Target, a response regulator from Ktedonobacterales bacterium: MSNTPTVPLPQSILIIDDDPDLIETLADSLELVGHFRVVRASDGRAGLEAAVAQRPDCVVVDVRMPHLNGMQFVRAMRGDAATAHIPIIMLSALIQDRDVQLGFLSGADAYLRKPVRIHELLAAIQSALRVTQEQRVQALVRLSERED

Starting binder, a 94-residue miniprotein: SNDFEKQFRIAVEIFEKLKKIAPGKTRLLDQLISVLEKKLGKDGIVLFLAFHVFIIEAYNVAKETEKESKGKYAKELEEILKLVEELQGELFGN

Predicted complex (target, then binder):
């Protein structure tokens, strides 16, 4: 008689980046170390199609991609009720750029600087998967208490 | 280009309608209204983030209320969800 325990389905991460070497490196690490199922997309349009079709638990998207950039991707995700709730982490080569703020204005939940260290990406994904509405609201309350 | 004043008025209408039919479920929405009011005209990033979180929470409260009320507030919830979709469209350009 089989005594196989029920194994929970792994949470799924959609990675969207036009750099195939980076995608494979991150995906291998997320699968092996993070125990995630990883869906890959090489551009923003393929990413939108995959997000609707696969309903991932979290998306990691590059800010700069040809044709449909990461900010346009985030806004499209937020504009569709089917995907509006999915946490999104943006990757950017730029740090301290005032234009990073445009990523948050598009509705992203977090931002990481390239080159991406796997432990930082894992921590951001795990945080995004655990964050509650209460925590999001309290973070905004704290931000609102800062002077412009 | 966003019209945060219009978006704020829509958010207030959503909050007031939800408070009337689900008063025990609107605490986070109330806090978000306070954030929006405080930052209106001051910080577009915080405003965008707050409107986004407001839309998600309003949708969650509306759907939870729909399930628990078993159709009692169907008309009110239809109106609320239409406003949530309007706010979402105004904010994200859809």
């Amino acid at each position: 008689m089989s005594n196989t325990p029920t194994v929970p389905l792994p949470q799924s991460i959609l990675i969207i980046d036009d750099d195939p070497d980076l995608i494979e490196t991150l995906a291998d690490s997320l699968e092996l170390v993070g125990h995630f199922r990883v869906v890959r997309a090489s551009d923003g349009r393929a990413g939108l199609e995959a997000a609707v079709a696969q309903r991932p638990d979290c998306v990691v998207v590059d800010v700069r991609m040809p044709h449909l950039n990461g900010m346009q991707f985030v806004r499209a995700m937020r504009g569709d009720a089917a995907t509006a709730h999915i946490p999104i982490i943006m990757l950017s080569a730029l740090i301290q750029d005032r234009d990073v703020q445009l990523g948050f204005l598009s509705g992203a939940d977090a931002y990481l600087r390239k080159p991406v260290r796997i432990h930082e990406l894992l921590a951001a994904i795990q945080s995004a998967l655990r964050v509650t509405q209460e925590q999001r609201v309290q973070a905004l309350v704290r931000l609102s208490e800062r002077e412009d | 280009s966003n019209d945060f004043e219009k978006q704020f008025r829509i958010a207030v209408e959503i909050f007031e309608k939800l408070k009337k039919i689900a008063p025990g479920k609107t605490r986070l929405l109330d806090q978000l209204i306070s954030v929006l009011e405080k930052k209106l005209g001051k910080d577009g990033i915080v405003l965008f983030l707050a409107f986004h979180v407001f839309i998600i929470e309003a949708y969650n409260v509306a759907k939870e209320t729909e399930k628990e009320s078993k159709g009692k507030y169907a008309k009110e919830l239809e109106e609320i969800l239409k406003l949530v979709e309007e706010l979402q469209g105004e904010l994200f350009g859809n």

The site is mostly helical. The binder's helix 2 lies along the target's Gln133 to Ser144, helix 3 reaches the target's Arg78, Gln101, Leu105 and Leu140, and helix 4 meets the target's Arg78 and Gly79. All structures and outcomes here are computed, not measured.

Each variant carries one or two replacements in the binder and is compared with the parent sequence, the best design up to that point.

## Positions 39 and 53

Q: What happens with Lys39 to Ser in helix 2 and Val53 to Ile in helix 3?

A: The pair is predicted to be deleterious, and the starting sequence stays. Lys39 packs against the target's Ser144 and hydrogen-bonds to its Arg146 backbone, while Val53 rests on the target's Arg136 and Leu140. The variant cannot be placed reliably. Serine may be too short, isoleucine too bulky, or both.

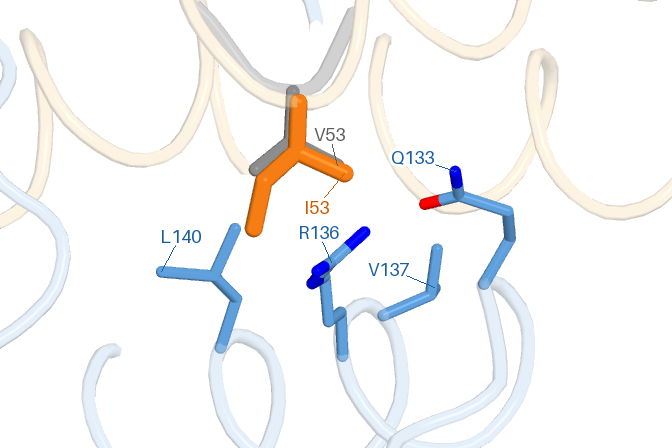
Val53 to Ile, with the old side chain in gray, the new one in orange and the target's Gln133, Arg136, Val137 and Leu140 in blue. In every panel, a dashed line is a polar contact in that particular model; only those that persist from model to model count as bonds in the text.

## Positions 42 and 59

Q: How about Lys42 to Arg in a loop, with Tyr59 to Gln in helix 3?

A: This variant is predicted to be beneficial and becomes the parent sequence. Arg42 loses lysine's faint contact with the target's Asp148. Gln59 grazes the target's Ala81, where tyrosine has no lasting contact. Such small shifts hardly explain the gain.

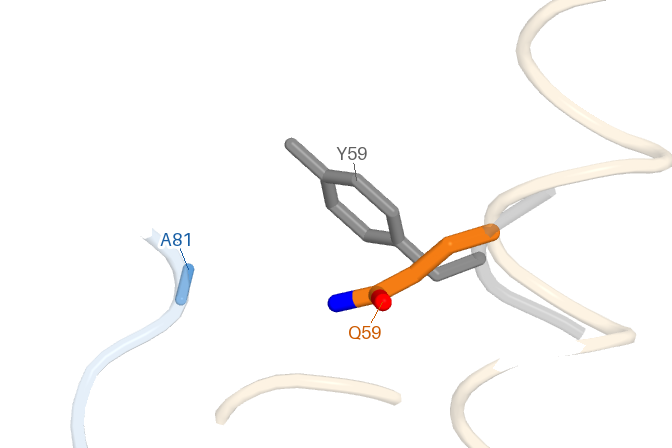
Tyr59 to Gln beside the target's Ala81.

## Positions 38 and 50

Q: What follows from Lys38 to Val in helix 2 and Ala50 to Asn in helix 3?

A: Together they are predicted to be strongly deleterious and are dropped. Lys38 brushes the target's Ser144 and Glu145, and Ala50 its Leu140, but the variant has no dependable binding geometry. Valine removes a positive charge near a glutamate, and asparagine brings a polar group toward a leucine; either could be costly.

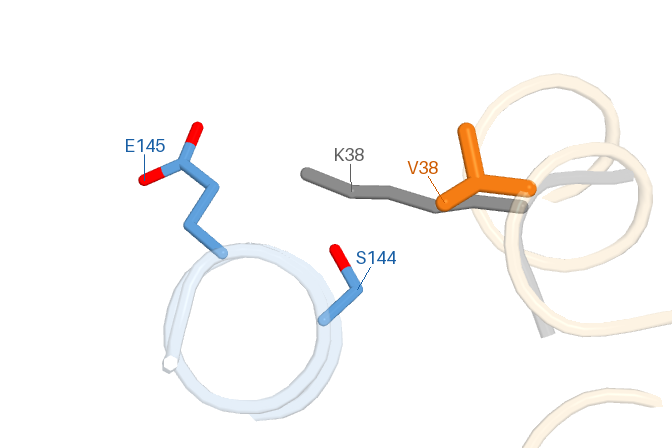
Lys38 to Val near the target's Ser144 and Glu145, with the variant overlaid on the parent's pose.

## Position 42

Q: What if Arg42 to Lys restores the original loop residue?

A: The reversal is predicted to be beneficial and is kept. Lysine regains its light contact with the target's Asp148, perhaps placing its charge better than arginine does. Only Gln59 now differs from the start, so it appears to account for the earlier gain.

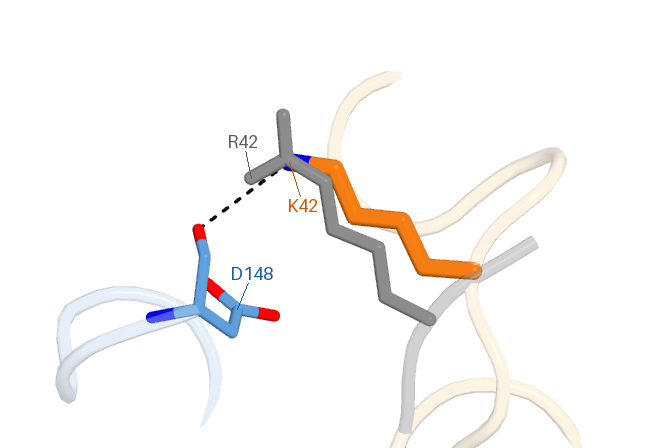
Arg42 to Lys near the target's Asp148.

## Position 18

Q: How does Leu18 to Phe in helix 1 fare?

A: It is predicted to be deleterious, so leucine stays. Neither side chain has a stable contact with the target. The larger ring may disturb the binder's own packing.

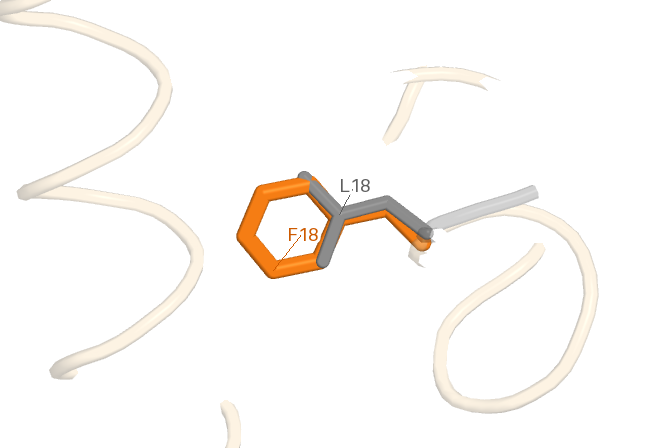
Leu18 to Phe, with no target residue close enough to draw.

## Positions 27 and 35

Q: What do Arg27 to Asp and Val35 to Thr do in helix 2?

A: The prediction is strongly deleterious, and neither is kept. Arg27 forms a salt bridge with the target's Glu134, and Val35 packs on its Val141 and Ser144. The variant's placement is uncertain. Aspartate would face a like charge, and threonine would put a hydroxyl into a largely nonpolar contact, but their effects cannot be separated.

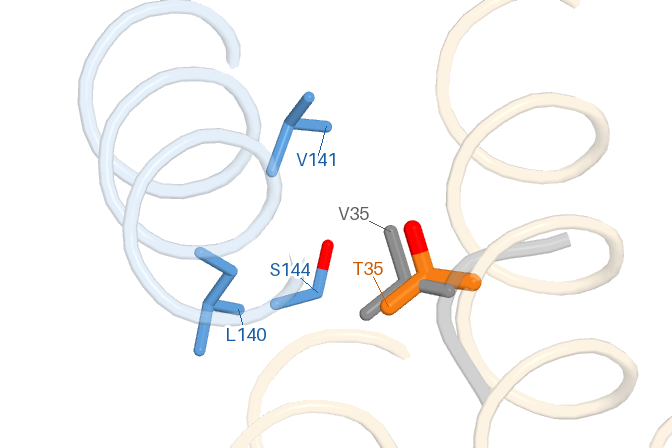
Val35 to Thr beside the target's Leu140, Val141 and Ser144.

## Position 49

Q: What is the effect of Leu49 to Lys in helix 3?

A: Lysine is predicted to be beneficial and joins the parent sequence. Like leucine, it lightly touches the target's Phe104 and Leu140, and it also reaches the target's Ala108. Its slim, flexible hydrocarbon stem may follow this nonpolar surface while leaving the charged tip exposed to water.

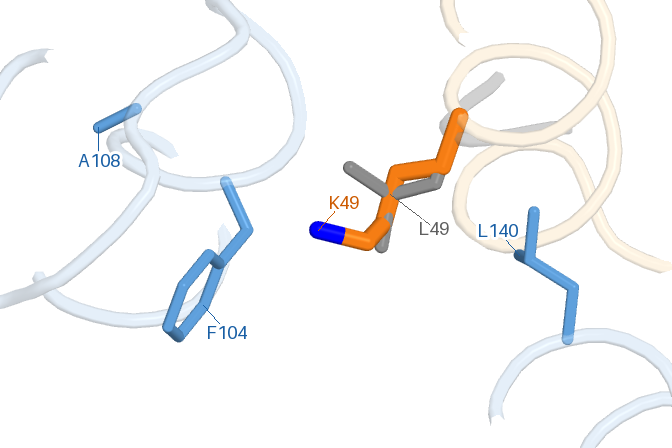
Leu49 to Lys among the target's Phe104, Ala108 and Leu140.

## Positions 2 and 59

Q: What comes of Asn2 to Tyr near the N-terminus, with Gln59 to Tyr in helix 3?

A: The combination is predicted to be beneficial, and both carry forward. Position 2 has no persistent target contact before or after. Tyr59 packs on the target's Ala81, which glutamine no longer reliably reaches, and the binder's Gln88 gains packing on the target's Arg78. Since removing Tyr59 helps earlier, either its value depends on context or Tyr2 supplies the gain.

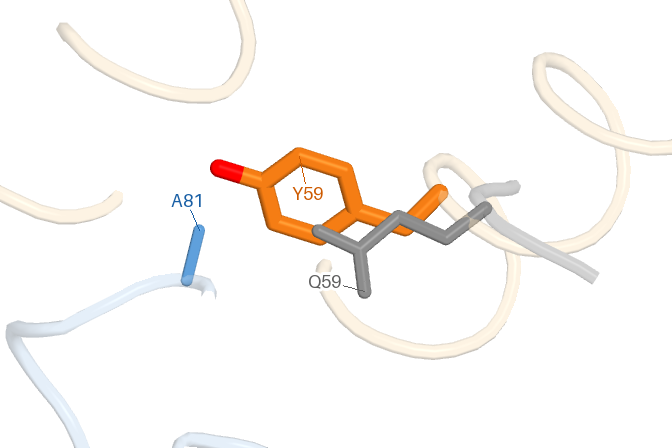
Gln59 to Tyr beside the target's Ala81.

## Position 47

Q: Does Leu47 to Val in helix 3 change anything?

A: The replacement is predicted to be neutral and is not adopted. Neither residue engages the target, which may explain the tolerance. The binder's Asn94 gains a hydrogen bond to the target's Gly79 backbone, without a net advantage.

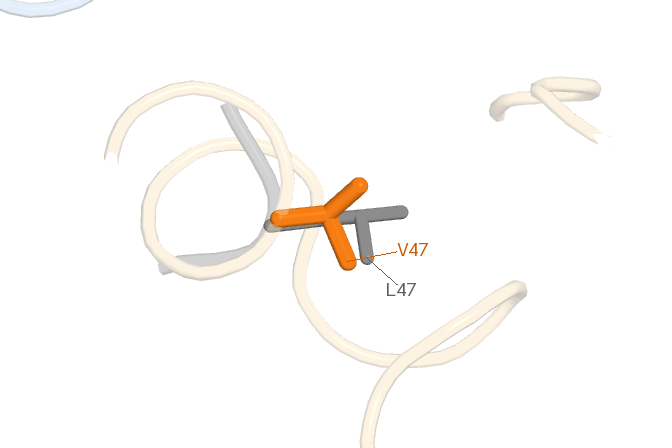
Leu47 to Val, with no target residue within drawing range.

## Position 48

Q: And Phe48 to Val, also in helix 3?

A: Valine, predicted to be beneficial, enters the parent sequence. It packs on the target's Leu105 just as phenylalanine does. The binder's Ile45 gains packing on the target's Phe104, while its Gln88 loses packing on the target's Arg78. The smaller side chain may let helix 3 settle better against this nonpolar patch.

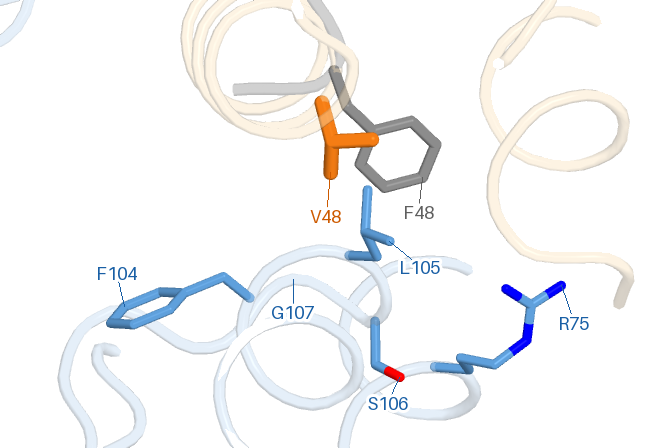
Phe48 to Val near the target's Arg75, Phe104 and Leu105.

## Positions 42 and 91

Q: What happens with Lys42 to His in the loop and Leu91 to Asp in helix 4?

A: This pair is predicted to be strongly deleterious and is set aside. Lys42 skims the target's Asp148 and Leu91 its Arg75; the variant yields no trustworthy complex. Histidine is shorter than lysine and mostly uncharged. Aspartate might seem suited to an arginine neighbor, but it removes a nonpolar side chain and favors helices less. Either replacement could be responsible.

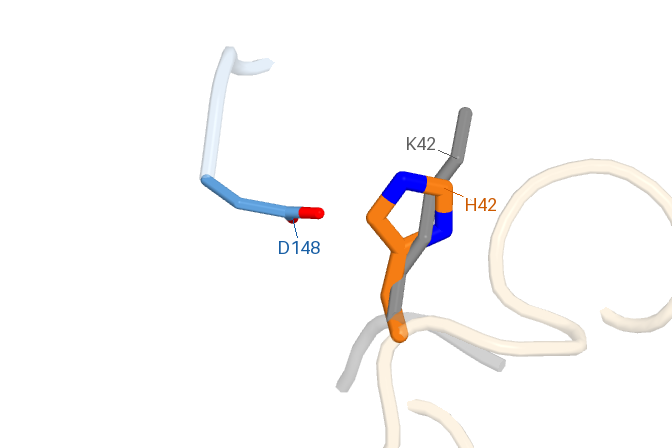
Lys42 to His near the target's Asp148, with the variant superimposed on the parent's pose.

## Position 28

Q: How does helix 2 respond to Leu28 to His?

A: The outcome is predicted to be neutral, and Leu28 remains. Leucine packs on the target's Gln133, Glu134 and Val137. Histidine gives up Gln133 but adds a hydrogen bond to Glu134. Elsewhere, the binder's Lys39 loses a salt bridge to the target's Asp148, and its Lys49 loses packing on the target's Phe104. Gains and losses seem to cancel.

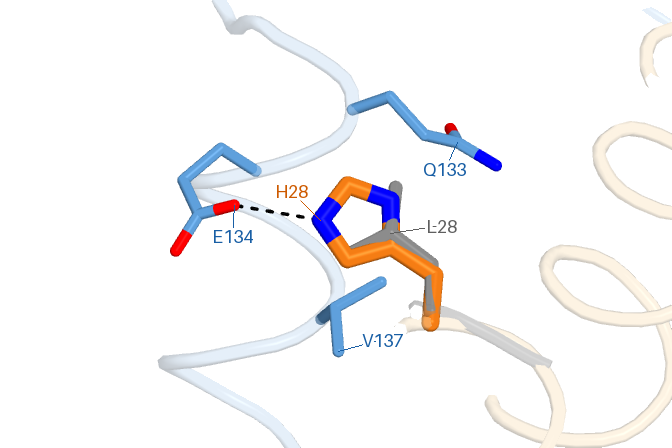
Leu28 to His beside the target's Gln133, Glu134 and Val137.

## Position 49 again

Q: What does Lys49 to Arg do in helix 3?

A: Although it keeps the charge, it is predicted to be strongly deleterious, so lysine stays. Lys49 packs on the target's Phe104, whereas arginine only grazes the target's Phe104, Asp109, Leu140 and Leu143. The binder's Leu91 gains a backbone hydrogen bond to the target's Arg75, but the Lys39 salt bridge and Tyr59's packing on the target's Ala81 disappear. Arginine's broad tip may fit poorly and shift the whole binder.

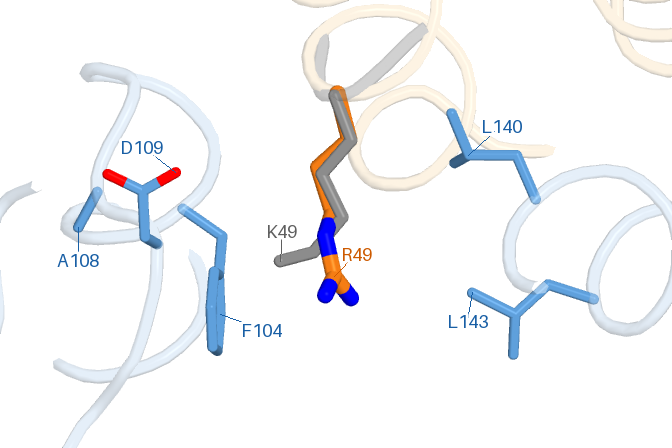
Lys49 to Arg among the target's Phe104, Ala108, Asp109, Leu140 and Leu143.

## Positions 56 and 57

Q: What about Ile56 to Leu with Glu57 to Pro in helix 3?

A: These replacements are predicted to be strongly deleterious and are discarded. Ile56 packs on the target's His85 and Gln133, and Glu57 hydrogen-bonds to that same glutamine. No reliable arrangement emerges for the variant. Proline cannot make that bond and tends to break helices, making it the likelier cause, though leucine is not tested alone.

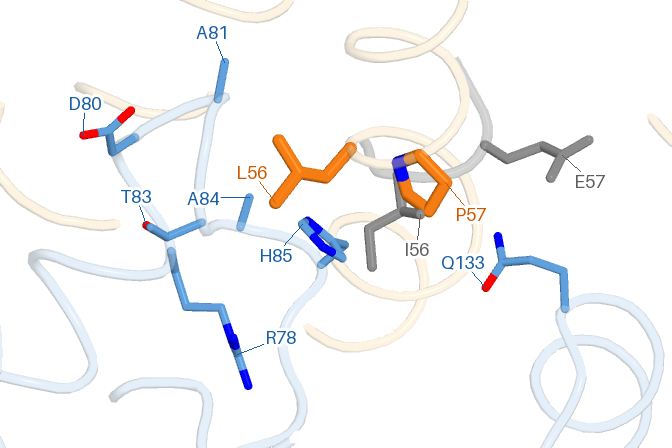
Ile56 to Leu and Glu57 to Pro near the target's Ala84, His85 and Gln133, with the variant overlaid on the parent's pose.

## Positions 42 and 92

Q: What results from Lys42 to Arg in the loop and Phe92 to Lys in helix 4?

A: A strongly deleterious effect is predicted, leaving the parent sequence unchanged. Lys42 lightly contacts the target's Asp148. Phe92 packs on the target's Arg78 and makes a backbone hydrogen bond with its Arg75. The variant's position on the target is unresolved. Arg42 is tolerated in an earlier parent, so suspicion falls on Lys92, a positive charge beside these arginines.

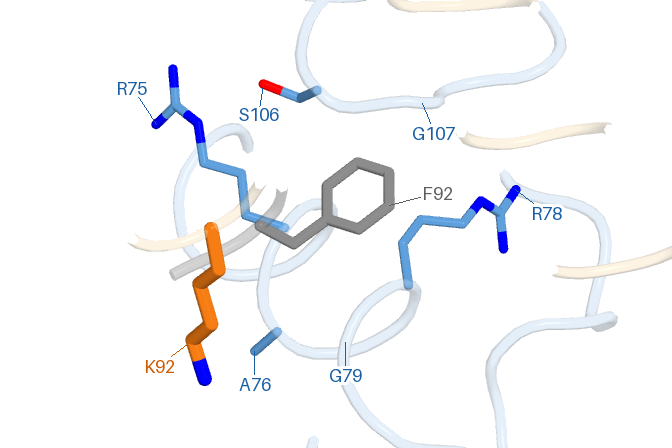
Phe92 to Lys near the target's Arg75, Arg78 and Gly79.

## Position 92

Q: What does Phe92 to Gly do on its own?

A: It is predicted to be strongly deleterious, and Phe92 stays. Glycine removes the ring that lies against the target's Arg78, and the model finds no convincing complex. Glycine may also loosen helix 4. Like lysine, it lacks an aromatic face, suggesting that the ring matters.

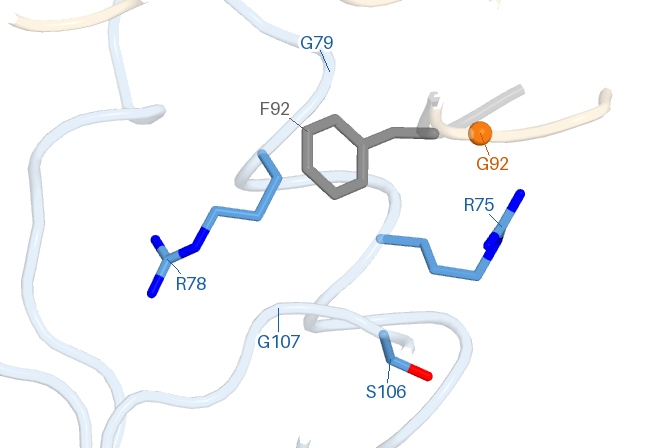
Phe92 to Gly near the target's Arg75, Arg78 and Gly79, with the variant superimposed on the parent's pose.

## What the predictions favor

The best design overall: SYDFEKQFRIAVEIFEKLKKIAPGKTRLLDQLISVLEKKLGKDGIVLVKAFHVFIIEAYNVAKETEKESKGKYAKELEEILKLVEELQGELFGN

It carries Asn2 to Tyr, Phe48 to Val and Leu49 to Lys, and is predicted to be far better than the start, with a confidently modelled interface. Tyr2 now packs on the target's Leu105.

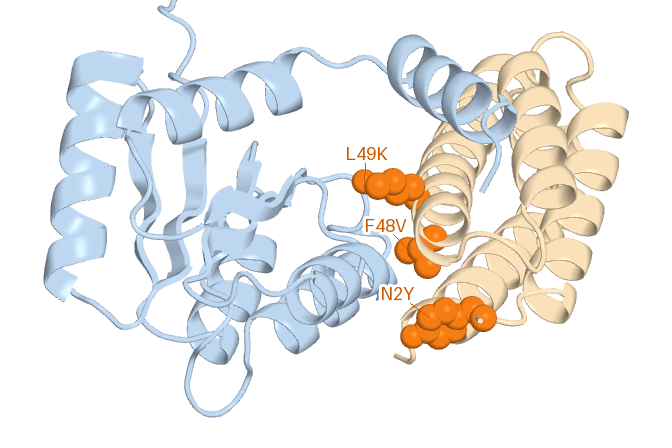
The final complex, with the target in pale blue, the binder in pale orange and side chains that differ from the start as orange spheres.

The clearest predicted preferences are at three binder positions: a compact valine at 48 against the target's Leu105, a slender lysine at 49 against its Phe104, and an aromatic ring at 92 against its Arg78. Position 42 favors lysine over arginine, while 28 accepts leucine or histidine.

The predictions also favor keeping the binder's nonpolar Val35, Ala50 and Val53 around the target's Leu140 and Val141. Its Arg27, Lys39 and Glu57 supply charged partners for the target's Glu134, Asp148 and Gln133, respectively. These positions are changed only in pairs, so their individual importance is less certain.

The modelled results argue against arginine at 49, glycine at 92 and phenylalanine at 18, and more tentatively against aspartate at 27 or 91, lysine at 92 and proline within helix 3.